# Fitting a helical minibinder to a SnoaL-like domain

How does a small protein grip a surface made largely of helices? Most backbone groups there are already paired, and at this site alanines, larger nonpolar side chains and polar residues lay side by side, so both shape and polarity had to be matched. Our target was a bacterial SnoaL-like domain-containing protein, and the binder was an 89-residue minibinder. Every structure and outcome here was computed, and none was measured.

The target sequence was: MSAHPGLTAWHAYMADGGDPQRLRSLLADDAVFHSPVVHTPQEGGDKVFAYLHAASHVLGGEHFRYLREIVDGDQACLEFQTELDGIQINGVDIIRWNDAGKIEDFKVMVRPLKAINKVWEKMAAMLAAQAG

The starting binder was: SERRRIIDEQFAQRAALYNAIPNYERRIRELRARGGSQSEIMKLESYTAAASFVAKYLLEQLEAYMTPEDVARVTAEQRALIRKIKALQ

Predicted starting complex, target first:
């Protein structure tokens, strides 16, 4: 079974260390991001890029791996597992691609509750520290 | 009190995050002015947008935590911070 070209590109981006120009090139200009903690979607490829790139600095690294991957047409559900400060983080990336193979919708769900809290704690700390 | 100390620490955390934004914005302007790395500009733009989003989210959590008595004790500086974060794009 052939993988969707957009999914192949996503995995290549993830394996290649998260180059920001490559990430932005995978996103449609009208992409939408759905965070695990705020109901209101974030609209626009630049906003989606900003959130995904920043999140990659917190969630990325040697512990991150995809588990189950369910693909149907132009959509995929990619279960992931990682760890921060001993807290196990389990979640899912739900992605839809447009006809050009660009990401037009990206939704993240995370469990359990303490994993969500750890991610945002680390995100805030990273963003404050990088300014110093 | 312990509750007051926790609230003040949470305001300080949000202030640090808010104050990171102008630092990022200045660095972006400097890089653009000298034709600096596009990858570094994109990284800093990402951090700017993420800091705004995280600051707004964390403020909502702090406001949900505070009782009416806590709100009555918020300082002038802390009230100003609330307004600044709510005004972020």
């Amino acid at each position: 079974m052939s993988a969707h070209p957009g999914l192949t590109a996503w995995h290549a981006y993830m394996a290649d260390g998260g180059d920001p120009q490559r990430l932005r090139s995978l996103l449609a200009d009208d992409a939408v991001f759905h965070s695990p903690v705020v109901h209101t979607p974030q609209e626009g490829g630049d906003k989606v890029f900003a959130y995904l790139h920043a999140a990659s600095h917190v969630l990325g690294g040697e512990h991150f791996r995809y588990l189950r991957e369910i693909v149907d047409g132009d959509q995929a559900c990619l279960e992931f597992q990682t760890e921060l400060d001993g807290i196990q983080i389990n979640g899912v990336d739900i992605i839809r691609w447009n006809d050009a193979g660009k990401i037009e919708d990206f939704k993240v769900m995370v469990r359990p509750l303490k994993a969500i809290n750890k991610v945002w704690e680390k995100m805030a700390a990273m963003l404050a520290a990088q300014a110093g | 009190s312990e509750r007051r100390r926790i609230i003040d620490e949470q305001f300080a955390q949000r202030a640090a995050l808010y104050n990171a934004i102008p630092n990022y914005e200045r660095r972006i302007r400097e890089l653009r002015a000298r034709g600096g790395s596009q990858s570094e500009i994109m990284k800093l733009e990402s951090y700017t947008a993420a800091a705004s989003f995280v600051a707004k989210y964390l403020l909502e959590q702090l406001e949900a935590y505070m009782t009416p008595e806590d709100v009555a004790r918020v300082t002038a500086e802390q009230r100003a911070l609330i307004r600044k974060i709510k005004a972020l794009q």

The binder's first helix met the end of the target's C-terminal helix, from A124 to A131. Its second helix crossed a broader surface that included target V38, Y51, H57 and W120. Each trial tested a mutation against the best design so far, which I'll call the reference.

## The surface around target W120 and L127

Trial 1 changed F to L at position 53, on the binder's second helix, where the ring lay against target V38, Q42, Y51 and W120. This variant was predicted to lower affinity. Leucine kept V38 and Y51 but lost Q42 and W120, so it probably lacked the reach of the ring.

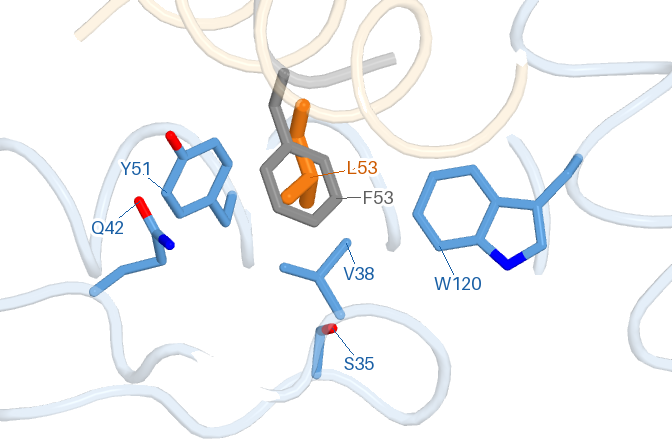
F to L at binder position 53, with the old side chain in gray, the new one in orange, and target V38, Q42, Y51 and W120 in blue. Here and below, any dashes link polar atoms that lie close in one sampled model; only those that persist from model to model count as bonds in the text.

Trial 2 changed L to Y at position 17, on the first helix, where leucine rested on target A124 and L127. With tyrosine, the modelled association seemed to deteriorate sharply. The binder could not be placed reliably, leaving no contacts to interpret, though the ring may have been too bulky.

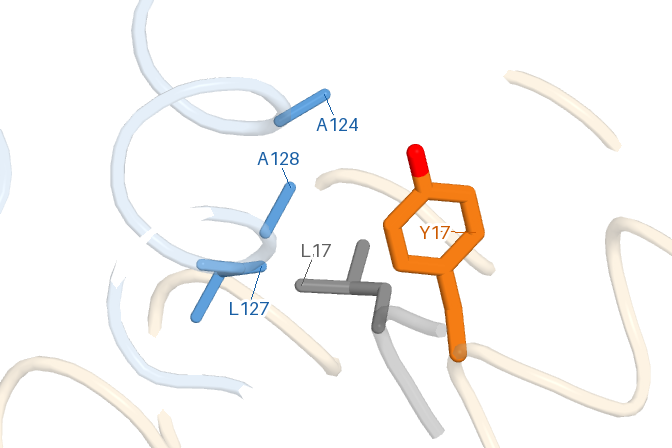
L to Y at binder position 17, beside target A124, L127 and A128.

Trial 3 changed L to F at position 17, replacing the same leucine against target A124 and L127. With phenylalanine in place, the binder was predicted to fall far short of the reference. The ring kept both neighbours, and binder A49 gained contact with target A50. However, binder N23 left target A131, and binder R27 and Y47 lost their hydrogen bonds to target Q130 and H57. I infer that a ring here, with or without a hydroxyl, disturbed how the helices sat.

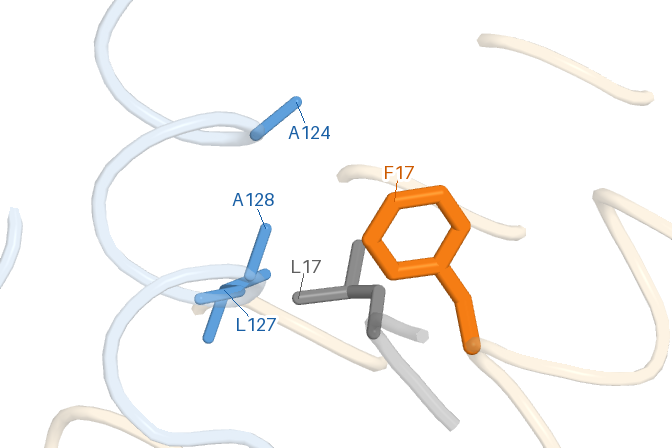
L to F at binder position 17, beside target A124, L127 and A128.

Trial 4 changed Y to F at position 47, on the second helix. The tyrosine had hydrogen-bonded to target H57 while lying against H57, M126, L127 and Q130. Under this mutation, predicted binding was better, and F47 entered the reference. Phenylalanine gave up the hydrogen bond, kept the packing and added target A54. Perhaps the hydroxyl had cost more to remove from water than its bond repaid.

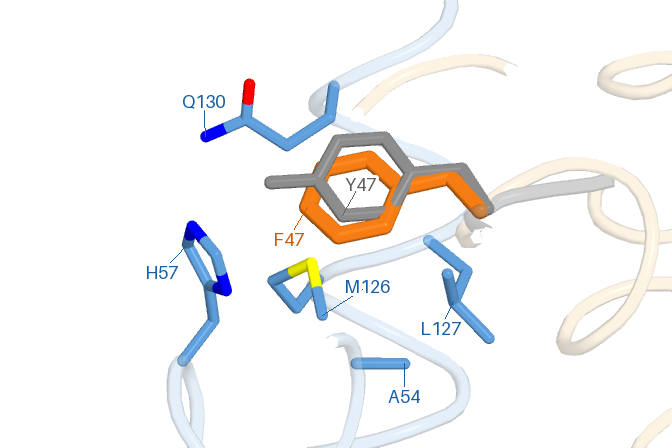
Y to F at binder position 47, among target A54, H57, M126, L127 and Q130.

Trial 5 changed V to A at position 54, where the binder's second helix nestled against target W120, A124 and L127. This variant was predicted to lower affinity greatly. Alanine reached only W120, so removing valine's methyl groups probably left a gap in the nonpolar packing.

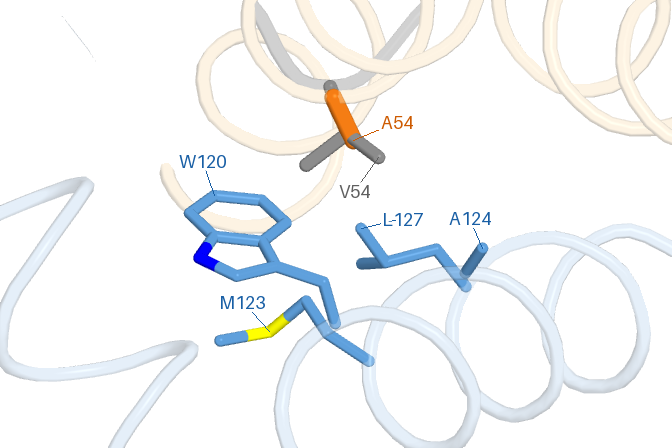
V to A at binder position 54, facing target W120, M123, A124 and L127.

## The edges near target A131 and A50

Trial 6 changed N to K at position 23, on the first helix, where asparagine touched target A131. With lysine, the computed association seemed to improve, and K23 was carried forward alongside F47. Lysine still touched A131, while some distance away binder S46 gained a hydrogen bond to target H53. The local contacts did not explain the gain, although a small shift in the binder's seating may have contributed.

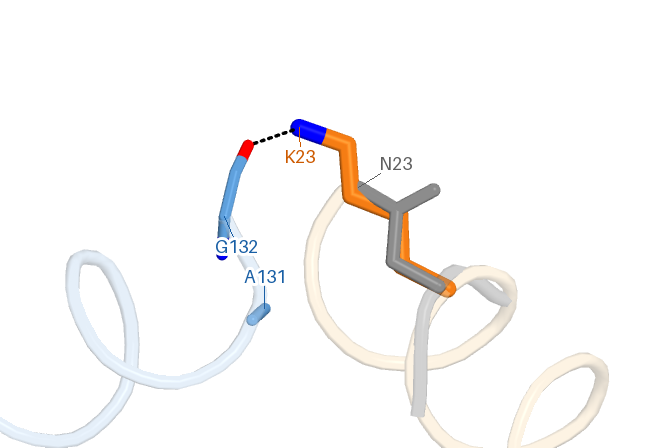
N to K at binder position 23, near target A131 and G132.

Trial 7 changed A to M at position 49, where the second helix only grazed target A50 and Y51. With methionine in place, the binder was predicted to underperform the reference by a wide margin. The longer chain reached target D46, K47 and A50, but binder S46 lost its hydrogen bonds to the backbone of target A50 and A54, and binder F53 lost target W120. The added bulk may have propped the surfaces apart.

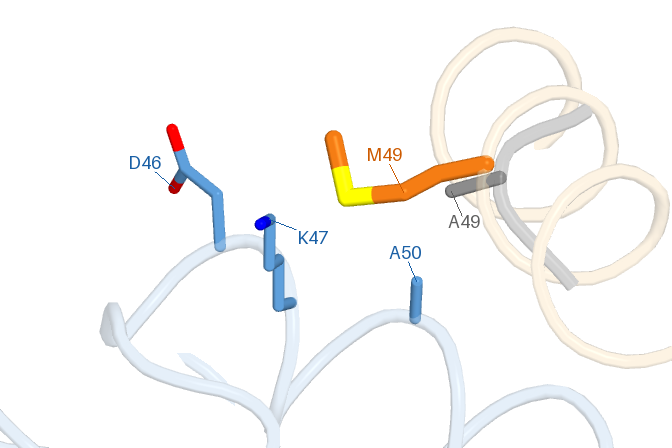
A to M at binder position 49, opposite target D46, K47 and A50.

Trial 8 changed K to G at position 23, removing the side chain that leaned on target A131. Under this mutation, modelled binding was worse. Glycine hardly reached A131. Binder A51 picked up target L127, but the hydrogen bonds from binder Y24 to target A131 and from binder S46 to target H53 disappeared. Glycine's flexibility may have loosened this part of the binder.

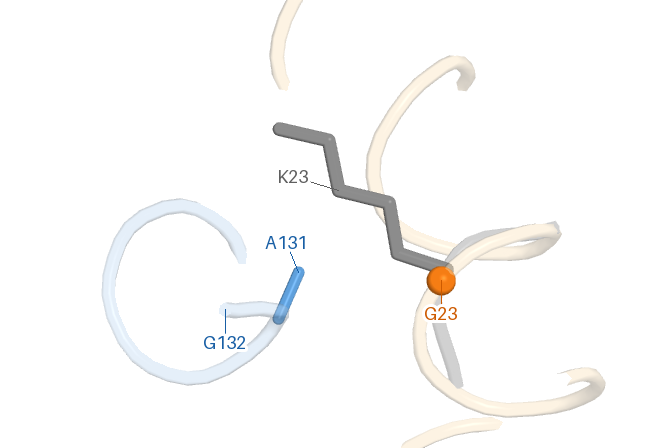
K to G at binder position 23, near target A131 and G132.

Trial 9 changed Y to L at position 24. This first-helix tyrosine had hydrogen-bonded to the backbone of target L127 and A131 and rested against Q130 and A131. The variant was computed to be affinity-lowering. Leucine kept the packing but could not make those bonds. Binder S46 also lost its bonds to the target backbone, and binder M42 lost target P20. Unlike the hydroxyl at position 47, this one probably served as an anchor, near a helix end where backbone groups tend to lack partners.

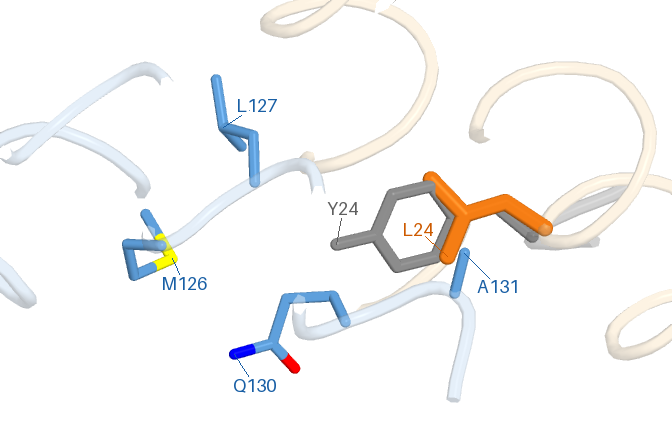
Y to L at binder position 24, beside target M126, L127, Q130 and A131.

## The patch between target V38 and A124

Trial 10 changed F to Y at position 53, adding a hydroxyl to the ring that met target V38, Q42, Y51 and W120. With tyrosine, the predicted association seemed to hold, and the reference kept F53. The contacts were unchanged, suggesting that the ring did the work and the hydroxyl was merely tolerated.

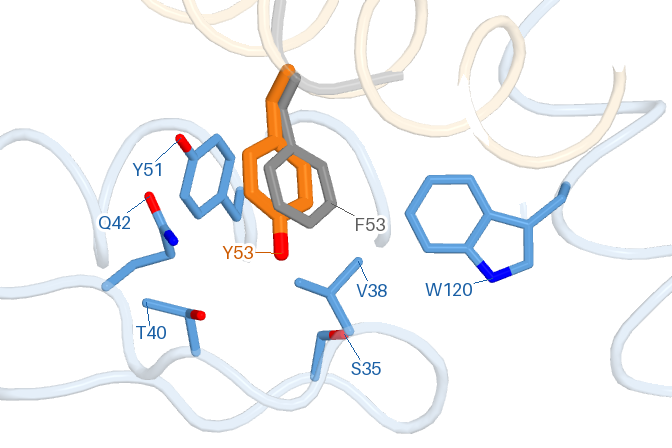
F to Y at binder position 53, among target V38, T40, Q42, Y51 and W120.

Trial 11 changed V to E at position 54, replacing the valine against target W120, A124 and L127. With glutamate in place, the binder was predicted to trail far behind the reference. Glutamate touched W120, M123 and A124, but no longer L127. Binder K43 gained target H57, while binder L17 lost target A124, binder M42 lost target R24, and binder S46 lost its bond to target H53. Burying a charge among nonpolar groups was probably costly. Together with the alanine result, this suggested a need for enough nonpolar bulk.

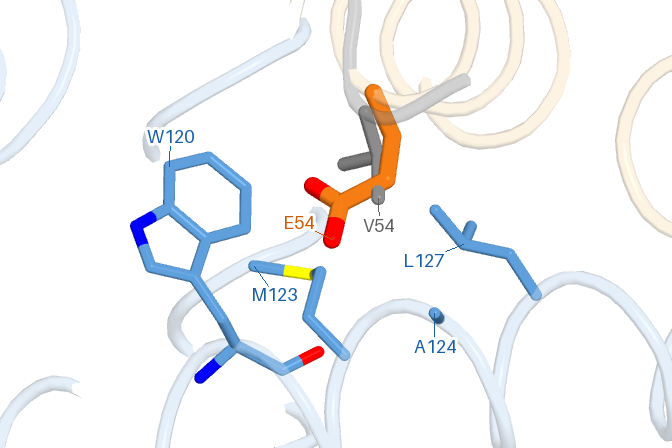
V to E at binder position 54, facing target W120, M123, A124 and L127.

Trial 12 again changed F to L at position 53, now with F47 and K23 present and the ring still against target V38, Q42, Y51 and W120. Under this mutation, computed binding was worse. Leucine kept W120 this time, along with V38 and Y51, but missed Q42. Binder M42 also lost target P20, and binder S46 lost target F49. Merely touching W120 was apparently no substitute for a broad aromatic face.

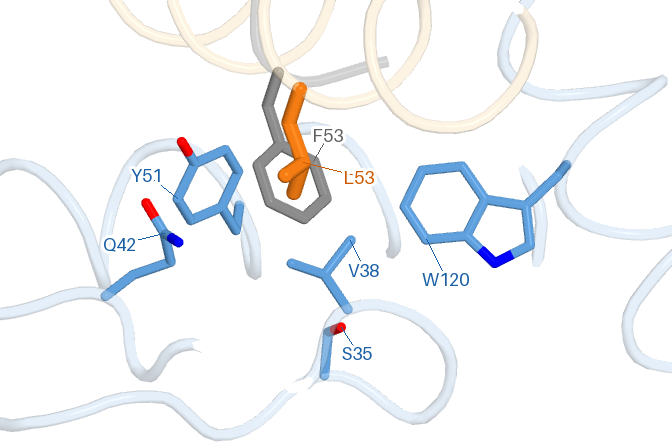
F to L at binder position 53, among target S35, V38, Q42, Y51 and W120.

## The helices bearing target Y51 and L127

Trial 13 changed A to D at position 20, where the first helix lightly brushed target L127, A128 and A131. This variant was predicted to reduce affinity steeply. No dependable model of the complex emerged, so I can only suggest that a carboxylate was poorly suited to those nonpolar neighbours.

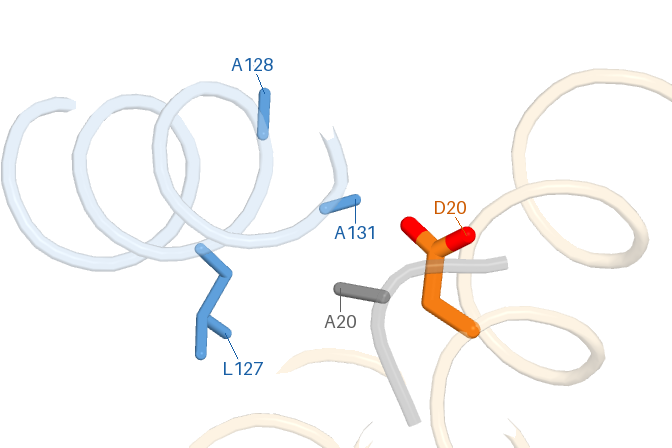
A to D at binder position 20, near target L127, A128 and A131.

Trial 14 changed A to F at position 49, replacing the alanine that skimmed target A50 and Y51. With phenylalanine, the modelled association seemed to deteriorate. The ring settled on target A50, but binder M42 lost target P20 and binder V54 lost target L127. As with methionine, a large side chain here apparently bought local contact at the expense of the wider fit.

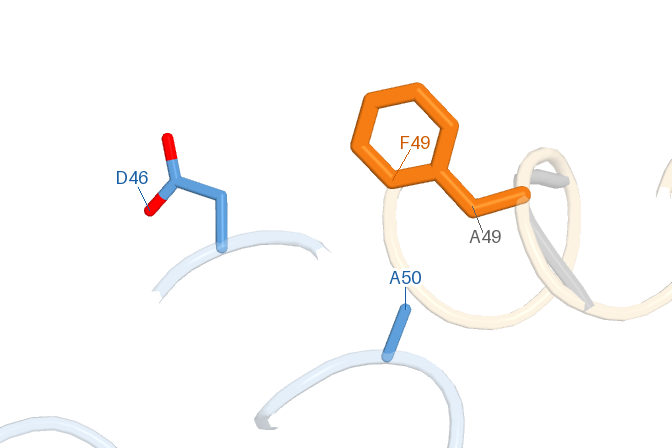
A to F at binder position 49, opposite target D46 and A50.

Trial 15 changed A to M at position 50 of the binder, where the second-helix alanine touched target L127. With methionine in place, the binder was predicted to outbind the reference, and M50 was kept. It reached target Y51, A54, W120, M123 and L127. Binder K43 gained target H57 and binder F53 gained target S35, although binder S46 lost target F49 and its bond to target H53. The flexible, nonpolar chain probably filled space between the target helices that alanine had left empty.

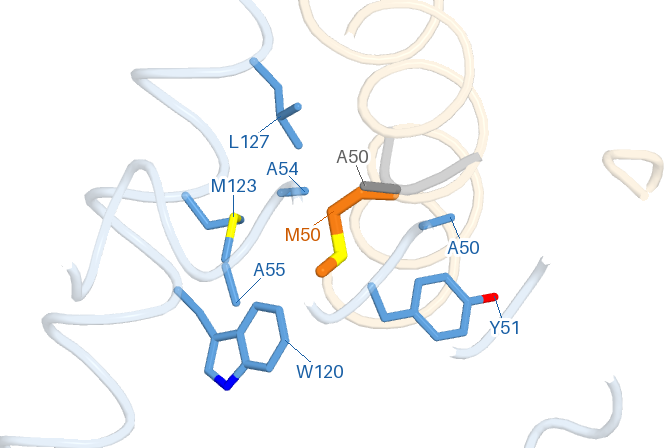
A to M at binder position 50, among target Y51, A54, W120, M123 and L127.

Trial 16 changed K to F at position 23, where lysine lay against target A131. Under this mutation, predicted binding was worse, so K23 stayed. Phenylalanine also touched A131, but binder Y24 lost both its packing and its hydrogen bond with that residue. Glycine had cost the same bond, suggesting that position 23 mattered partly through its neighbour.

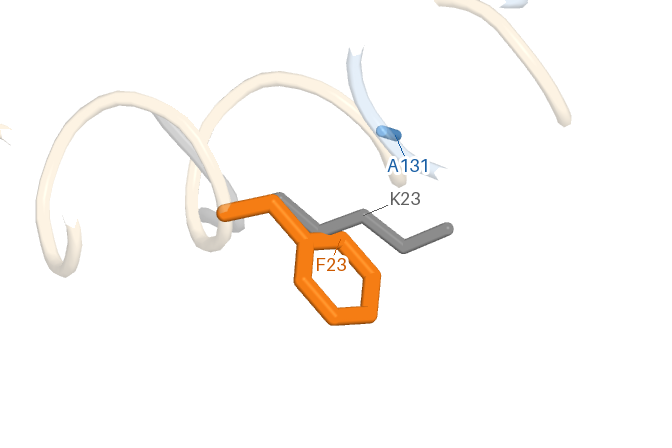
K to F at binder position 23, beside target A131.

## The interface as a whole

The best design combined Y to F at position 47, N to K at position 23 and A to M at position 50. Its interface was modelled with confidence, and it was predicted to bind far better than the start.

Its sequence was: SERRRIIDEQFAQRAALYNAIPKYERRIRELRARGGSQSEIMKLESFTAMASFVAKYLLEQLEAYMTPEDVARVTAEQRALIRKIKALQ

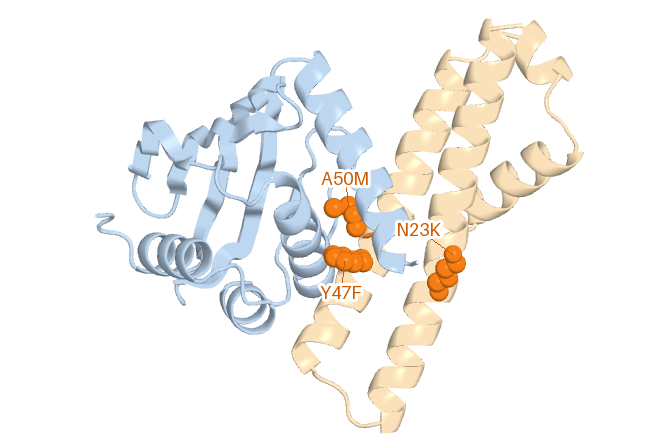
The final complex, with the target in pale blue, the binder in pale orange, and the changed binder side chains K23, F47 and M50 as orange spheres.

So what did this target want from a binder? The predictions favored a nonpolar face on the second helix: phenylalanine at 47, methionine reaching between the target helices at 50, an aromatic ring at 53 and valine at 54. On the first helix, they favored leucine at 17, lysine at 23 and a tyrosine at 24 that could bond to the target backbone. Binder R27 and S46 also bonded to that backbone, and binder M42, K43 and Y57 added packing, but none of these was varied.

The predictions argued against rings at binder position 17, acidic side chains at 20 or 54, glycine or phenylalanine at 23, and smaller side chains at 24, 53 or 54. They also favored keeping position 49 small, with added bulk going next door at 50, where the target appeared to have room for it.